# Designing a minibinder for swarming motility protein ybiA

The target was swarming motility protein ybiA from Lentinula edodes.

Target sequence: MLVQTSFSPTNLDSGPFSTGAASWSYGTYTENYIGGFNGGHHNGDYSHSNKHAESSCYPRRGNRDGNRIFFYHKHQPYFEFTNFSRHTVSYEGKIYPTSEHLFQAFKFIDHNPHLAEHIRTCSDLPRVALIEAHRLHEKQRSDWREVNVEKMELTLYLKFTQHRQLREKLVSTGNAELVENSDTDSFWGIGPDGRGRNELGKALGRLRAYLRGGA

Starting binder: MEPLTQEEFKALKQKYIDLLADVAISAKDDDNPRERFKEIYEDFVEEVRSRAADPEQAERYLREAMGRIAFLYLSLLNNDDDVPVSFGGF

Backbone model:
Amino acid sequence: MLVQTSFSPTNLDSGPFSTGAASWSYGTYTENYIGGFNGGHHNGDYSHSNKHAESSCYPRRGNRDGNRIFFYHKHQPYFEFTNFSRHTVSYEGKIYPTSEHLFQAFKFIDHNPHLAEHIRTCSDLPRVALIEAHRLHEKQRSDWREVNVEKMELTLYLKFTQHRQLREKLVSTGNAELVENSDTDSFWGIGPDGRGRNELGKALGRLRAYLRGGA
Amino acid sequence: MEPLTQEEFKALKQKYIDLLADVAISAKDDDNPRERFKEIYEDFVEEVRSRAADPEQAERYLREAMGRIAFLYLSLLNNDDDVPVSFGGF
């Protein structure tokens, strides 16, 4: 049973807006937008070694099995595997400033093409495209939960085939497990407890295998 | 005045979502974007509570909105330079 917990609206100074602690309900938000959120939050610590006294704010990384690559933050290696890197993507004759713009536009493009165009052009910043798509949530396609992984795969395919250096970098990761190291996203990344679905990392792995076989 | 209907609540929610999204988008240009977000959020809470039929309806309405508001607050706290804010790009 997935437990839906709510954001407490009673005191912003004490809740998610307080220092050092979040009282926001990620469960409620996850249920509202992905529908298939991680079916179990695990209690244990990540199975990590602190061999390098890295910042305690990061989830575990640098696992010594040597066969995992963590990516997420702009100033870390492999940030370009996220949708936030500054790599344009062409789709159906239009240029999207980042793959985030294209991914978010897929929420609208088939039934509200003017909203998809707004997403594409609202800003060069992927953060703004994401916020605008969220603002327009009530107008997105009704089947997004059923197609979101498919649209991510299409987005990644276009991005990594349109930028030779990205294609080469992805293939160069060999057989390493690719892990989106998000503290908050248990669907695309591994979430706060390290047990998220990592669907972005999995999609990149499938794309890597495809590109290696098609080369 | 009649209690807030579900349709009126949906319109009210969207009004405040728009205001909060604008704060999140322009956070780098604001000296105190967290305080501005808080003020708008408190206005939303007060309006829902004053127009709901009873405290239970108010709480249900606020809970319905909180996921989207929480996303916007996380977006305000994070910037393009440090952290992608993604929940499946949903």

All structures and binding effects here were computed, and none was measured.

## Design 1: F37R, M66V, F87I

The starting binder served as the reference. Its F37 (helix 2) had no stable partner, M66 (helix 3) touched target F7, and F87 (C-terminal loop) met target Y29.

Predicted binding was sharply reduced. The binder shifted, V66 met target Y26, and I87 traded its aromatic contact for a backbone hydrogen bond to target D185. R37 found no partner. Smaller hydrophobic side chains may have filled the interface less well.

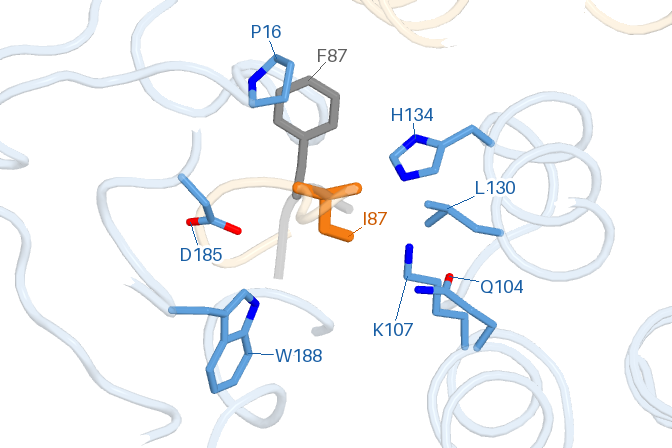
F87I with target K107, D185 and W188, showing the old side chain in gray, the new in orange and target residues in blue. Each close-up shows one of several predicted models, with close polar atoms joined by dashes; the discussion ignores those that don't recur across predictions.

## Design 2: D18W, G89W

D18 (helix 1) formed a salt bridge and a backbone hydrogen bond with target R135, while loop residue G89 grazed target W144 and W188.

The predicted effect was negative. W18 lay against target R135 and L136, and W89 reached target Y26. The added bulk probably could not make up for the lost charge pair.

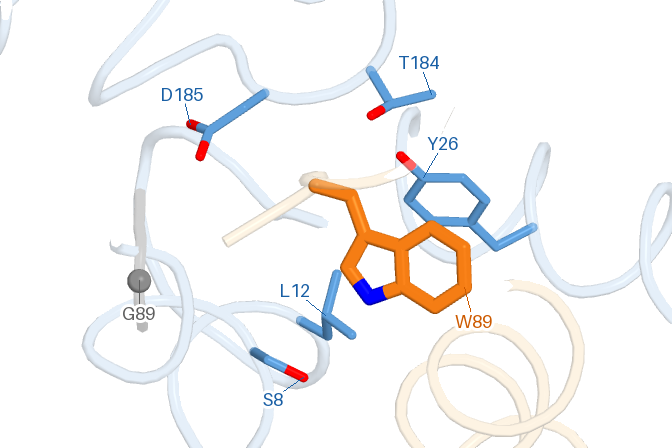
G89W with target Y26, T184 and D185, the old binder overlaid on the new pose.

## Design 3: Q14H, Y73A

Q14 (helix 1) hydrogen-bonded to the backbone of target R135, and Y73 (helix 3) rested against target F17.

This pair underperformed in silico. H14 bonded to target E138 instead, and A73 only brushed target I34. Removing the aromatic ring was a plausible cause.

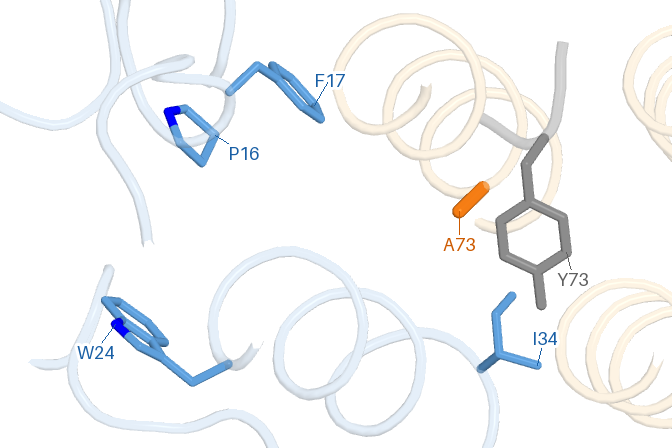
Y73A with target P16, F17, W24 and I34.

## Design 4: I25V, L72V

I25 (helix 1) contacted target V128 and I131, and L72 (helix 3) leaned on target H134.

Predicted binding was reduced. V25 kept both partners, but V72 hardly reached target H134, and binder S75 lost its backbone bond to target R127. Valine may have been too short to seat the binder against this target helix.

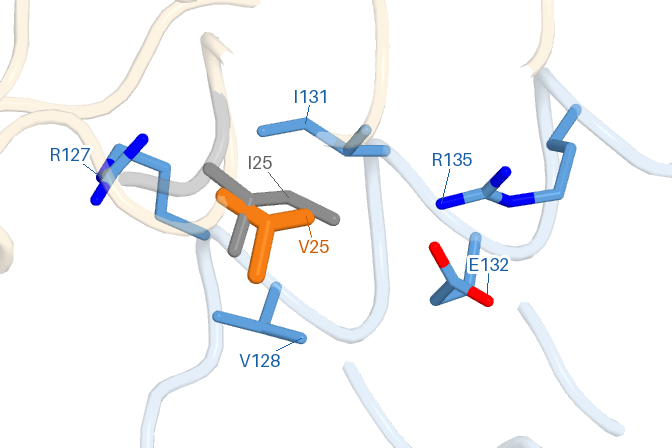
I25V with target V128, I131 and R135.

## Design 5: R68A, P84I, F87Y

R68 (helix 3) hydrogen-bonded to target H134 and R135 and paired with target E138. In the loop, P84 nestled among target Y72, F79, T82 and F84, and F87 touched target Y29.

Predicted binding was essentially unchanged, and the reference stayed. A68 lost every contact, I84 kept target Y72 and F84, and Y87 moved to target W24. Either the arginine mattered less than its contacts suggested, or other changes compensated.

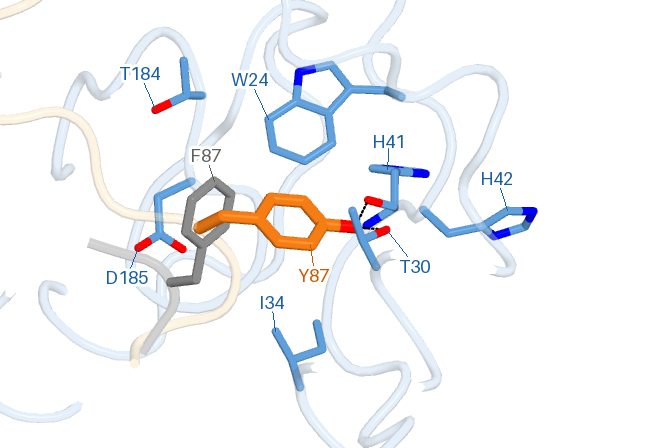
F87Y with target W24, I34 and T184.

## Design 6: D18A, K38M, D82E

D18 paired with target R135, and K38 (helix 2) paired with target D13 and touched target L12. Loop residue D82 skimmed target K74 and H75.

The design underperformed in silico. A18 retained only its backbone bond, M38 had no lasting contact, and E82 remained peripheral. Losing both salt bridges was the likely cost.

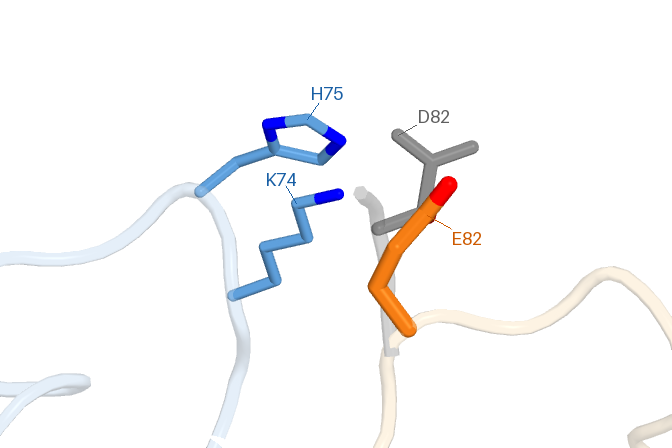
D82E with target K74 and H75.

## Design 7: R68K, Y73F, L76F

All three replacements lay in helix 3. R68 engaged target H134, R135 and E138, Y73 met target F17, and L76 grazed target R127.

The predicted effect was strongly negative. Yet K68 preserved the salt bridge, F73 touched target P16 and F17, and F76 simply had no partner. Binder D18 lost its backbone bond to target R135, but the contacts did not explain so large a drop.

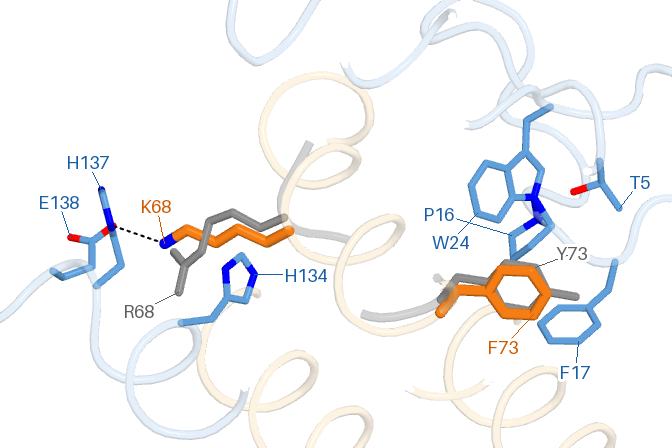
R68K and Y73F with target P16, F17, H134 and E138.

## Design 8: D18E, V45I, R63L

D18 held its salt bridge to target R135, V45 (helix 2) brushed target P9, and R63 (helix 3) had no stable partner.

Predicted binding was reduced. L63 reached target F7, and I45 made no steady contact. E18 touched target R135 without the salt bridge or backbone bond, suggesting that side-chain length mattered as well as charge.

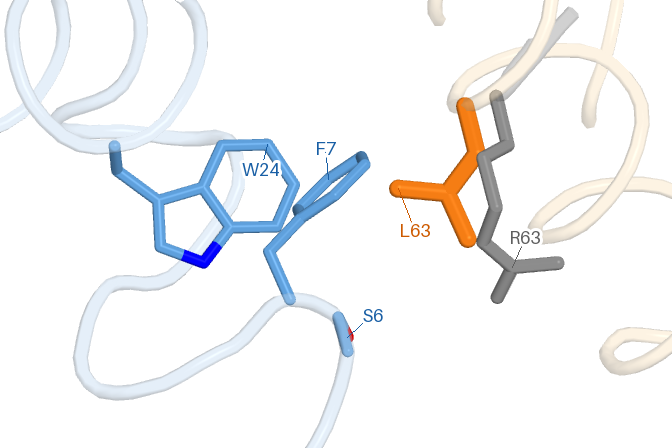
R63L with target S6, F7 and W24.

## Design 9: A70L, S75M

In helix 3, A70 touched target W24, while S75 contacted target I131 and bonded through its backbone to target R127.

This pair outperformed the starting binder in silico and became the reference. L70 met target P16 and F17. M75 kept the backbone bond and spread across target R127, L130 and I131. Larger nonpolar side chains probably covered these hydrophobic patches better, though neither was tested alone.

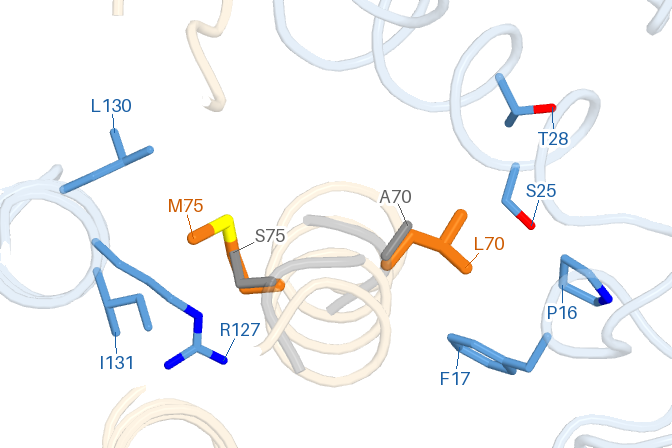
A70L and S75M with target P16, F17, R127, L130 and I131.

## Design 10: G67R, L74H, V83N

In helix 3, G67 grazed target Y29 and L74 rested on target Y26. Loop residue V83 lightly touched target F84.

Predicted binding was improved, and all three were carried forward. H74 met target T184, N83 hydrogen-bonded to the backbone of target K74, and R67 had no steady partner. The new polar contacts may have helped, as might replacing a flexible glycine within a helix.

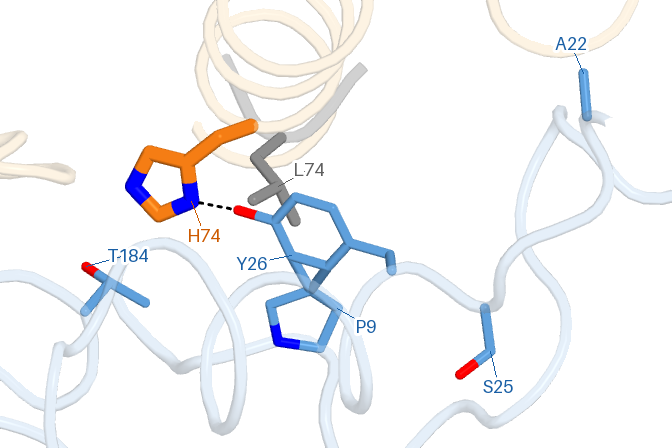
L74H with target Y26 and T184.

## Design 11: I69T, Y73L, F87Y

In the reference's helix 3, I69 touched target F17, and Y73 met target P16 and Y26. F87 contacted target I34, T184 and D185.

The predicted effect was negative. T69 lost its partner, L73 only skimmed target T19, and Y87 lay against target Y29 while still bonding to target D185. Thinner hydrophobic coverage by helix 3 was a likely reason.

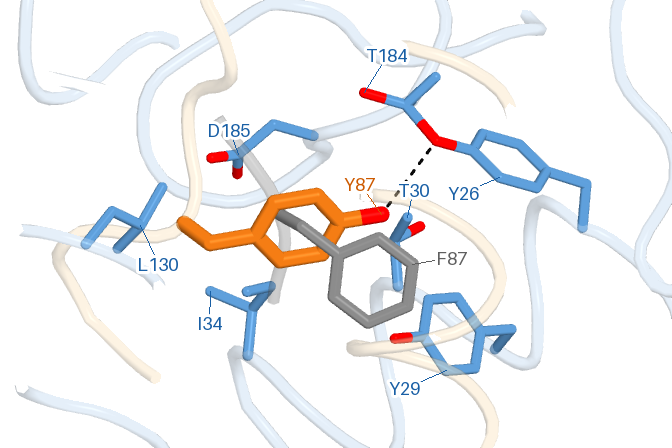
F87Y with target Y29, I34, T184 and D185.

## Design 12: E59I, D81S, N83R

E59 (helix 3) had no stable partner. In the loop, D81 touched target L125 and N83 bonded to target K74.

This design underperformed badly in silico. I59 stayed unengaged, S81 bonded to target K74, and R83 merely grazed target Y72 and F84. Removing acids and adding an arginine may have been unfavorable near the target's lysine.

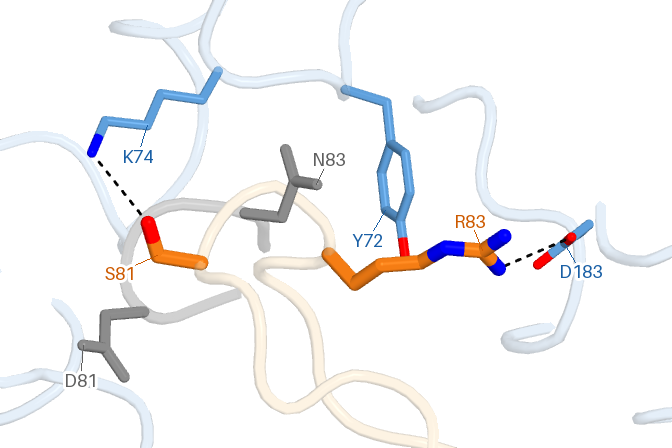
N83R and D81S with target Y72, K74 and D183, the old binder overlaid on the new pose.

## Design 13: Y41F, N83S

Y41 (helix 2) rested against target F17, and N83 bonded to target K74.

Predicted binding stayed about level, so neither replacement was kept. F41 lost its contact and S83 only brushed target K74 and F84. The asparagine's hydrogen bond therefore seemed dispensable.

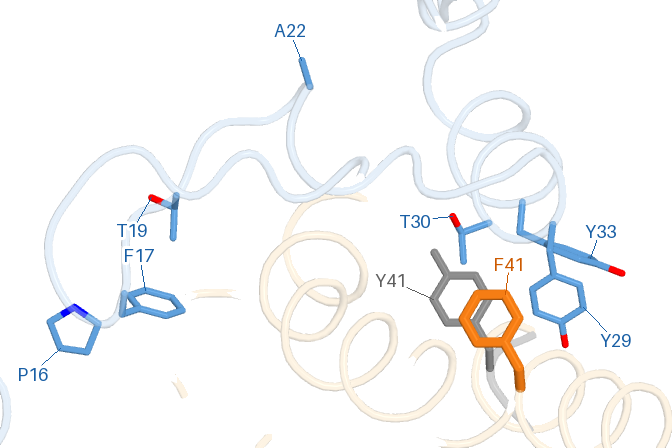
Y41F with target F17, T19 and Y29.

## Design 14: A27F, F71L

A27 (helix 1) skimmed target R127, and F71 (helix 3) spanned target L130 and H134.

Predicted binding was reduced. F27 settled against target R127, but binder M75 and N78 lost contacts there, and L71 kept only target H134. The added ring may have crowded the arginine while leucine underfilled its site.

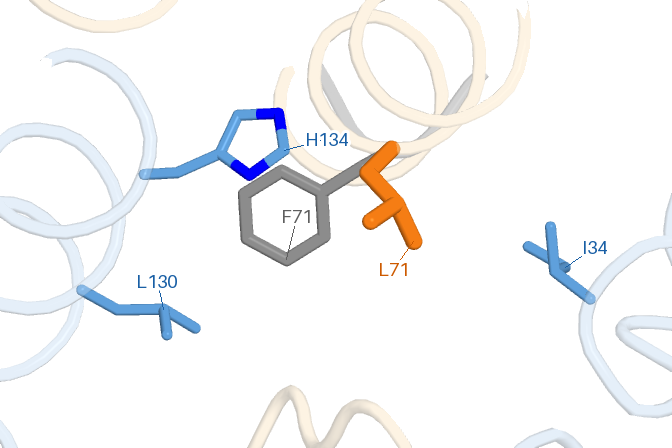
F71L with target I34, L130 and H134.

## Design 15: A21S, P84S

A21 (helix 1) grazed target I131 and R135. P84 contacted target Y72, H73, F79, T82 and F84.

The predicted effect was positive, and both were kept. S21 remained peripheral, S84 retained target Y72, T82 and F84, and binder S86 gained a hydrogen bond to target S182. Releasing proline's backbone constraint may have let the loop settle better.

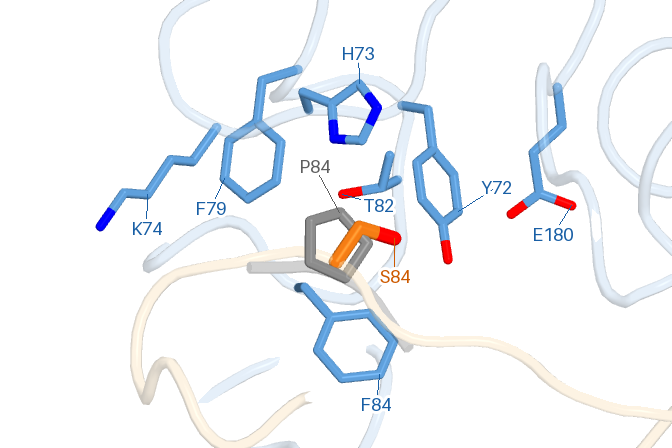
P84S with target Y72, F79, T82 and F84.

## What the predictions favored

Design 15 was the best overall, carrying A21S, G67R, A70L, L74H, S75M, V83N and P84S. It far outperformed the starting binder in silico, with a confidently predicted interface.

Final binder: MEPLTQEEFKALKQKYIDLLSDVAISAKDDDNPRERFKEIYEDFVEEVRSRAADPEQAERYLREAMRRILFLYHMLLNNDDDNSVSFGGF

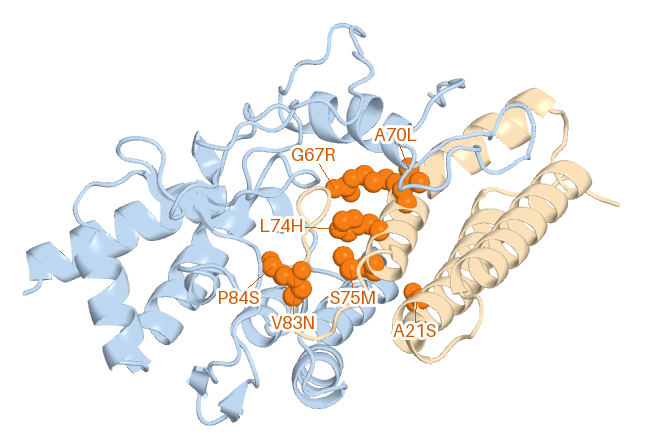
The final complex, with the target pale blue, the binder pale orange and changed side chains as orange spheres.

Replacements came in groups and the pose shifted each time, so these preferences are inferences.

Along the target helix from R127 to E138, the predictions favored sizeable hydrophobic binder residues: I25, F71, L72 and M75. Binder D18 and D22 paired with target R135, and every design replacing D18 underperformed. Binder R68 made many contacts, but its importance remained uncertain.

Against target F17, W24, Y26 and Y29, the favored binder had L70 and Y73, with F87 reaching in from the loop. Elsewhere that loop suited small polar residues at 83 and 84, acids near target K74 and R86, and backbone bonds to target T184, D185 and W188.

The changes to avoid were shrinking the hydrophobic side chains, replacing D18 or Y73, and making the loop more positive near target K74.